# A nanobody on the helix, loop and strand surface of TsaB

The binder covered a patch of Borreliaceae TsaB (tRNA threonylcarbamoyltransferase complex dimerization subunit type 1) where helices, loops and strands meet. A helix ran through this patch, with a histidine-bearing loop on one side and an acidic turn between strands on the other.

Target sequence: MMNTLAIEYSYRTLLIYFEINDEVLSIVKYKDEINYSISVPKLFNDFVLENSIDLNQLDLLINSSGPGSFTGLRISLSFIKGLSLGLSVPFVNIPTFDVFARLVHTRADKLVLSFTAGRYFLGCYRDFRLCGGIFCFSESELFEYLDNLDSKFIIVGNGIEFVCEKLKNKFEIFSDLEPFGAVLTELGKLKYLERGRQGDDILSGPFYVRLSDAEINSHLLK

The starting binder was a 124-residue nanobody: QVQLVESGGGLVQAGDSLTLSCAASGRTYSVYAMGWFRQHPGKEREFVASIILISGRTYYADSVKGRFTISRDDVKNMVYLQMNSLKPEDTAVYYCAASDYPYKTRKAEDYKYWGQGTQVTVSS

Numbering runs sequentially along each chain, without an antibody scheme. Nothing was measured: the structures were predicted, and every outcome was inferred from them.

At the start, CDR1 lay against the target's H105 and F174, CDR2 met the helix around E186, and CDR3 reached from that helix toward D22 and V24. All mutations below were in the binder, and each was made on the best design so far and compared with it.

## CDR3 and the target's strands

As I read the prediction, Y103L was a large loss for binding. The tyrosine had rested against the target's V24, whereas the leucine mutant could not be placed on the target with confidence. Its contacts therefore offered no explanation, and the starting design stayed in front.

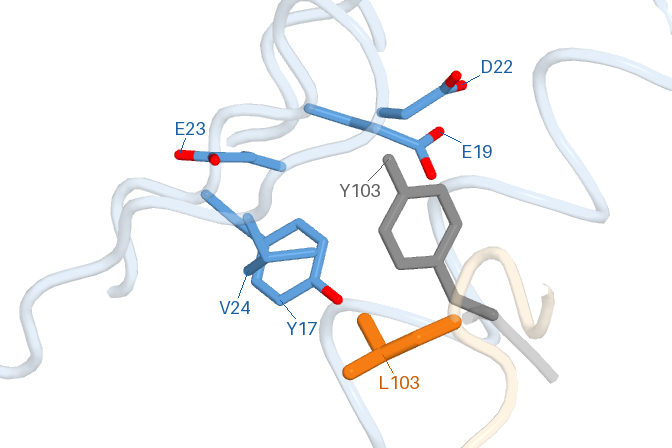
Y103L near the target's Y17, E19, D22, E23 and V24, with the old side chain in gray, the new one in orange and target residues in blue. Throughout, dashed lines are the polar contacts of just the one model drawn; the text goes by what most predictions agree on, which may be fewer bonds.

Next came Y103S, and predicted affinity for the target improved greatly. Serine only grazed the target's Y17, E19, V24 and A182, while the binder's neighboring K104 now settled against V24. A small, polar residue may have let the loop sit more comfortably. Size alone could not be the explanation, since leucine is also smaller than tyrosine. Y103S was carried forward.

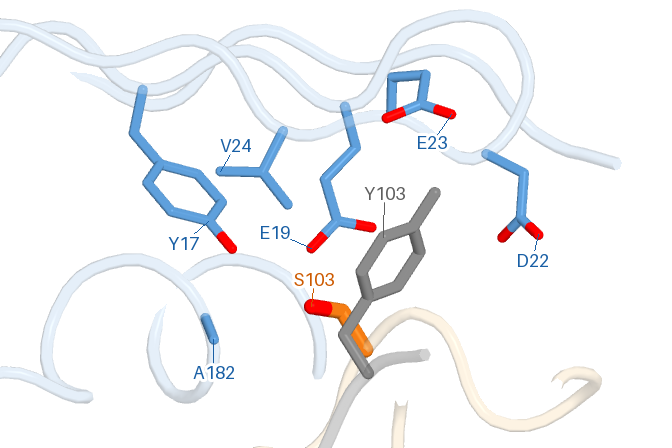
Y103S with the target's Y17, E19, D22, E23, V24 and A182.

## CDR1 and CDR2 around the target's H105

V31S left the nanobody a much weaker binder in the prediction. In this CDR1 position, valine had made a backbone hydrogen bond to the target's H105, but serine hardly reached that residue. The binder's Y32 gained contact with the target's V183, which did not compensate. Valine's branched side chain may have held the backbone in position for the bond.

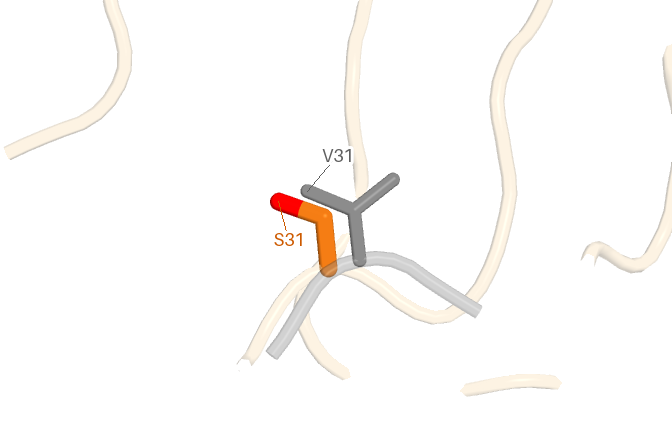
V31S, with no target residue close enough to be drawn.

Swapped into the best design so far, S30N boosted predicted binding. By this stage the CDR1 serine only brushed the target's F174, and the longer asparagine packed against it. A flat amide can lie well on an aromatic ring, which may explain the gain. It came even though the binder's Y29 lost its packing on the target's H105 and its hydrogen bond to E172. S30N was kept alongside Y103S.

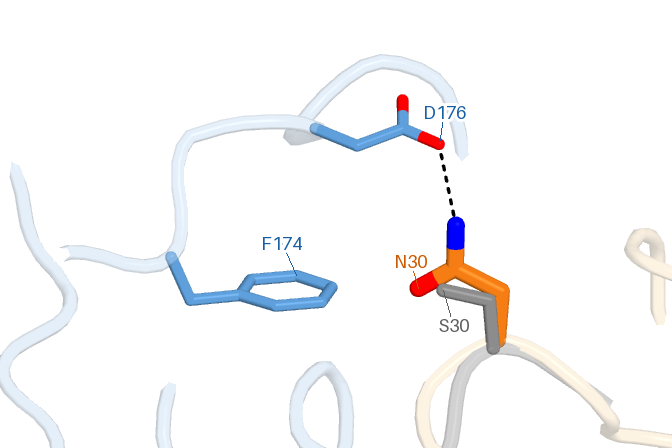
S30N with the target's F174 and D176.

Relative to Y103S+S30N, the I54L mutant was predicted to bind far worse. The CDR2 isoleucine had nestled among the target's R102, V183, E186 and L187. Leucine kept V183 and E186 and reached H105, but let go of R102 and L187, and the salt bridge from the binder's K104 to the target's E23 also disappeared. The two side chains are isomers, so the site seemed to select for shape as well as hydrophobicity.

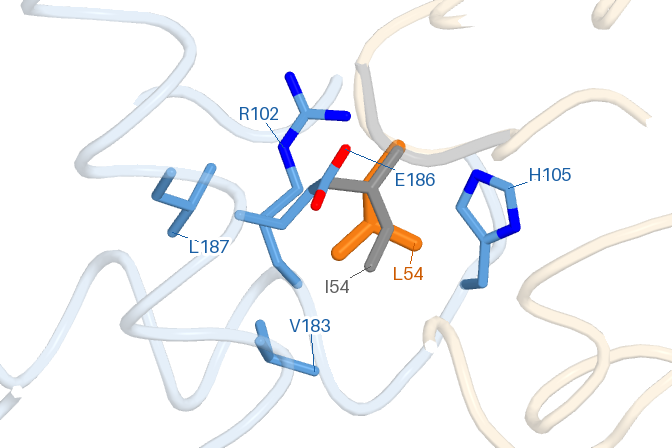
I54L with the target's R102, H105, V183, E186 and L187.

## CDR3 between the acidic turn and the helix

Following K104H, the target was expected to be bound less well. The lysine had formed a salt bridge with the target's E23, while histidine, shorter and mostly uncharged, merely skimmed D22. The binder's R106 also lost its salt bridge to D22, and its S55 no longer packed on the target's E186 and L190. The acidic turn appeared to favor a long, positively charged partner.

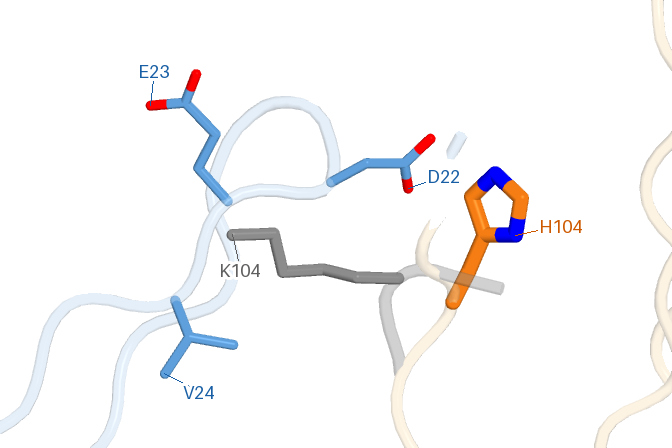
K104H with the target's D22, E23 and V24.

P102W came out of the prediction as a large loss for binding. The proline had sat against the target's helix at A182 and V183, and with tryptophan no reliable arrangement of the complex emerged. A bulky ring may not have fitted there, or the loop may have needed proline's rigidity. This mutant could not separate the two ideas.

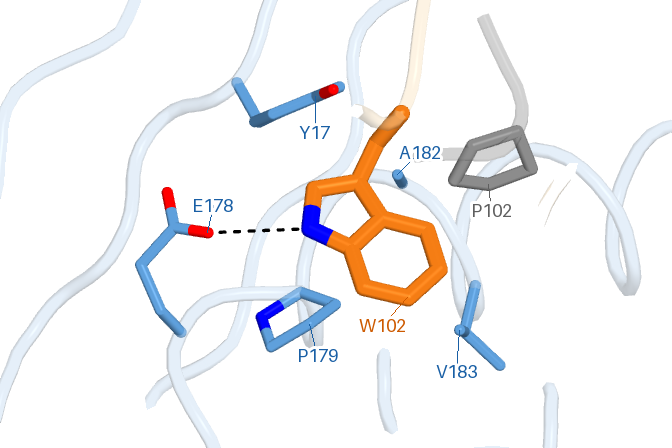
P102W with the target's Y17, E178, P179, A182 and V183.

With R106Y, computed affinity worsened. Arginine's salt bridge to the target's D22 was replaced by a hydrogen bond and packing against the same residue. Because contact was preserved while the charge was removed, the result suggested that this aspartate was better served by a positive partner than by a neutral donor.

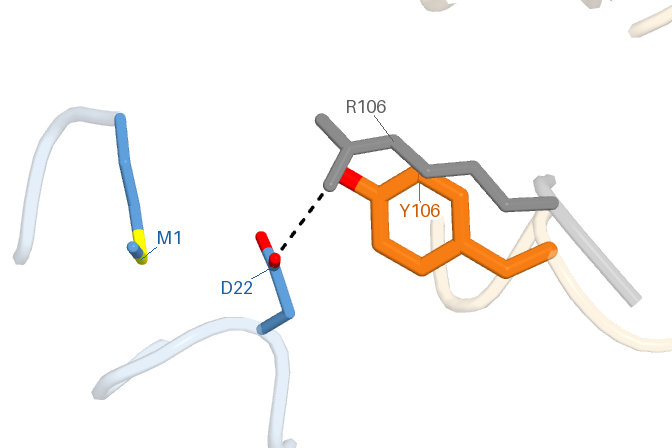
R106Y with the target's M1 and D22.

Y101R made the nanobody a weaker predicted binder. The tyrosine had covered the target's P179 and A182, but arginine found no stable partner, despite the nearby E178. In CDR2, the binder's I54 lost the target's L187 and S55 lost L190. A broad ring probably suited this small nonpolar patch better than a flexible, charged chain.

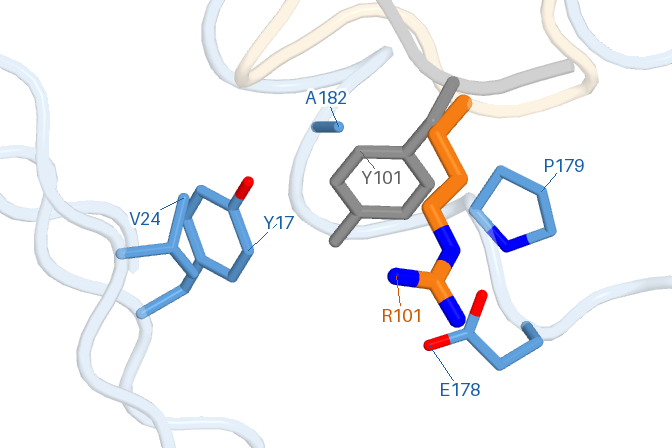
Y101R with the target's Y17, V24, E178, P179 and A182.

Introduced into the best design so far, S103Y impaired predicted binding. Where serine had made only light contact, the restored tyrosine packed on the target's E19, D22 and V24 and hydrogen-bonded to the backbone of D22 and E23. Meanwhile the binder's S55 lost contact with the target's L190. Richer local contacts did not make a better design, perhaps because accommodating the ring shifted the rest of the binder.

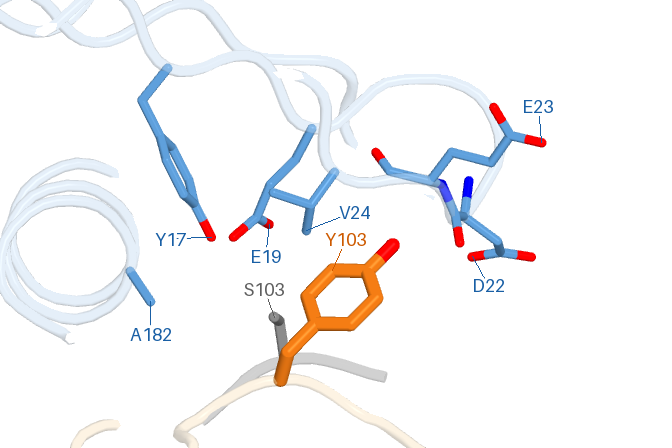
S103Y with the target's Y17, E19, D22, E23, V24 and A182.

Compared with Y103S+S30N, the S103R mutant probably bound worse, according to the model. Arginine packed on the target's V24 and hydrogen-bonded to the backbone of D22, but formed no salt bridge. The binder's R106 lost its own bridge to D22, and S55 lost its packing on the target's E186 and L190. Like tyrosine, arginine seemed to gain local contact at a cost elsewhere.

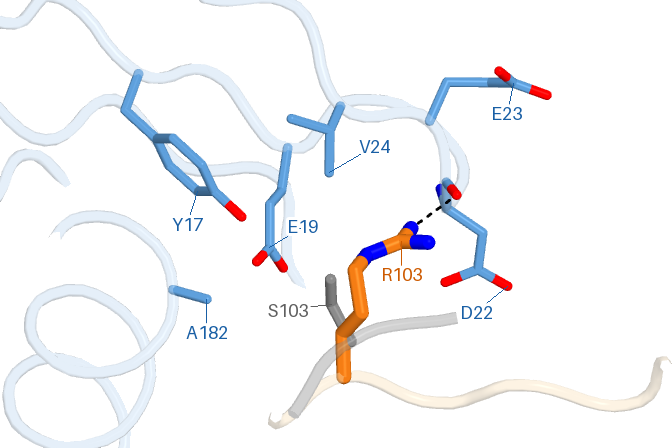
S103R with the target's Y17, E19, D22, E23, V24 and A182.

## The H105 loop and the helix face

After V31A, the target was predicted to be bound far more weakly. As with serine, the backbone hydrogen bond to the target's H105 gave way to a faint touch. The binder's Y29 and S103 gained hydrogen bonds to the target's E172 and Y17, respectively, but its I54 lost the target's R102 and L187, and its K104 lost the bridge to E23. Both small replacements, polar and nonpolar, fared badly, supporting a role for valine in shaping CDR1.

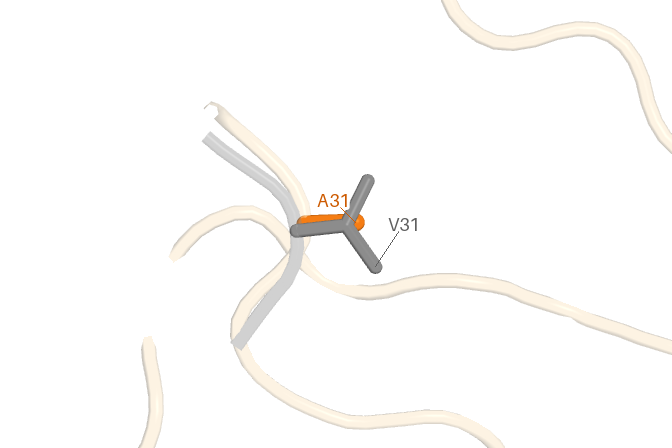
V31A, with no target residue near enough to appear.

My reading of the model was that Y101L was a loss for binding. Leucine kept the tyrosine's contact with the target's P179 but not with A182, and the binder's K104 lost its salt bridge to the target's E23. Taken with the arginine mutant, this suggested that the position benefited from a ring wide enough to span both P179 and A182.

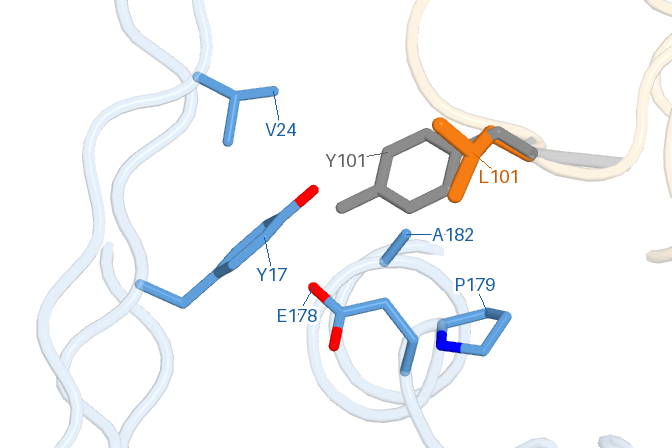
Y101L with the target's Y17, V24, E178, P179 and A182.

For I54H, predicted affinity fell sharply. Isoleucine had fitted against the target's R102, V183, E186 and L187, whereas the histidine mutant gave no trustworthy pose from which to read contacts. A flat, polar ring was plausibly a poor match for a site where even leucine had fared badly.

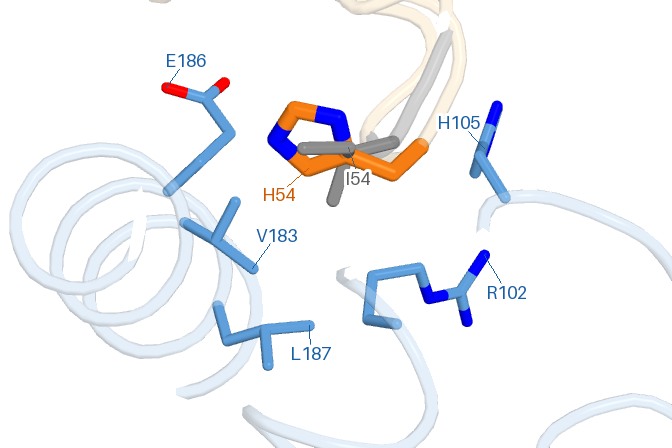
I54H laid onto the earlier design's pose, with the target's R102, H105, V183, E186 and L187.

Y29G left a much weaker binder by prediction. Glycine preserved the backbone-to-backbone hydrogen bond with the target's H105, but gave up the tyrosine's packing on the target's V104, T106, I154 and F174. The bond alone was apparently not enough. The ring had covered a largely nonpolar patch, and glycine may also have made CDR1 more flexible.

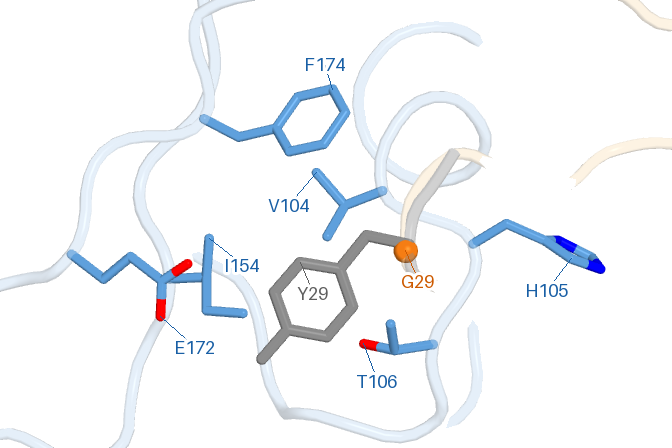
Y29G with the target's V104, H105, T106, I154, E172 and F174.

Placed in the best design so far, R57L strengthened predicted binding. The CDR2 arginine had made a salt bridge with the target's E186, but also lay close to the like charge of K189. Leucine instead packed on K189 and L193, although the binder's S55 lost contact with the target's L190. Removing the repulsion and adding nonpolar contact probably outweighed the lost bridge. R57L was carried forward.

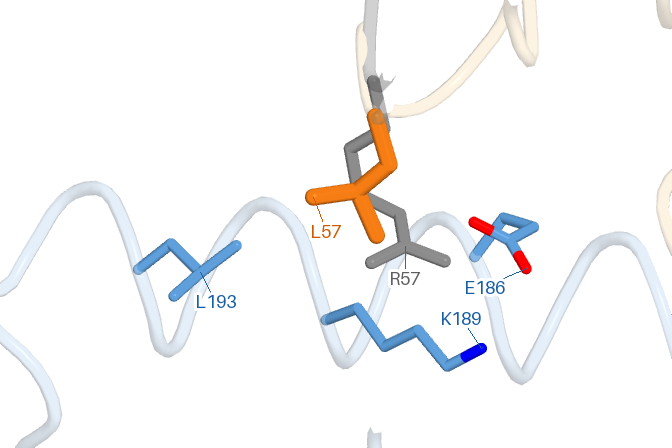
R57L with the target's E186, K189 and L193.

## What this surface wants from a binder

The best design overall was S30N+R57L+Y103S, which was predicted to bind far better than the start and had a confidently modelled interface.

Final sequence: QVQLVESGGGLVQAGDSLTLSCAASGRTYNVYAMGWFRQHPGKEREFVASIILISGLTYYADSVKGRFTISRDDVKNMVYLQMNSLKPEDTAVYYCAASDYPSKTRKAEDYKYWGQGTQVTVSS

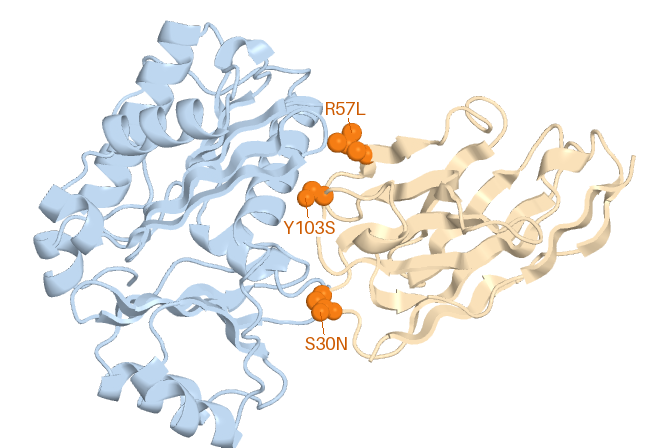
The whole final complex, with the target in pale blue, the binder in pale orange and the side chains that differ from the start as orange spheres.

In CDR1, the predictions favored a large ring at position 29 to cover the target's V104, T106 and I154, asparagine at 30 against F174, and valine at 31, whose backbone bonded to the target's H105. Stripping down the side chain at 29 or 31 carried a large predicted cost.

Along the target's helix, they favored shape-matched, mostly nonpolar side chains: the binder's I54 against V183 and L187, its P102 against A182 and V183, and its Y101 across P179 and A182. Leucine was preferred to arginine at 57, beside the target's K189 and L193. The binder's Y32 and S55 also made hydrogen bonds, to the target's L103 backbone and E186 respectively, but neither was varied.

At the acidic turn, the predictions favored long positive side chains at binder positions 104 and 106, paired with the target's E23 and D22, and a small serine at 103. They argued against larger residues at 102 and 103, against leucine or histidine at 54, and against giving up either positive charge facing the turn.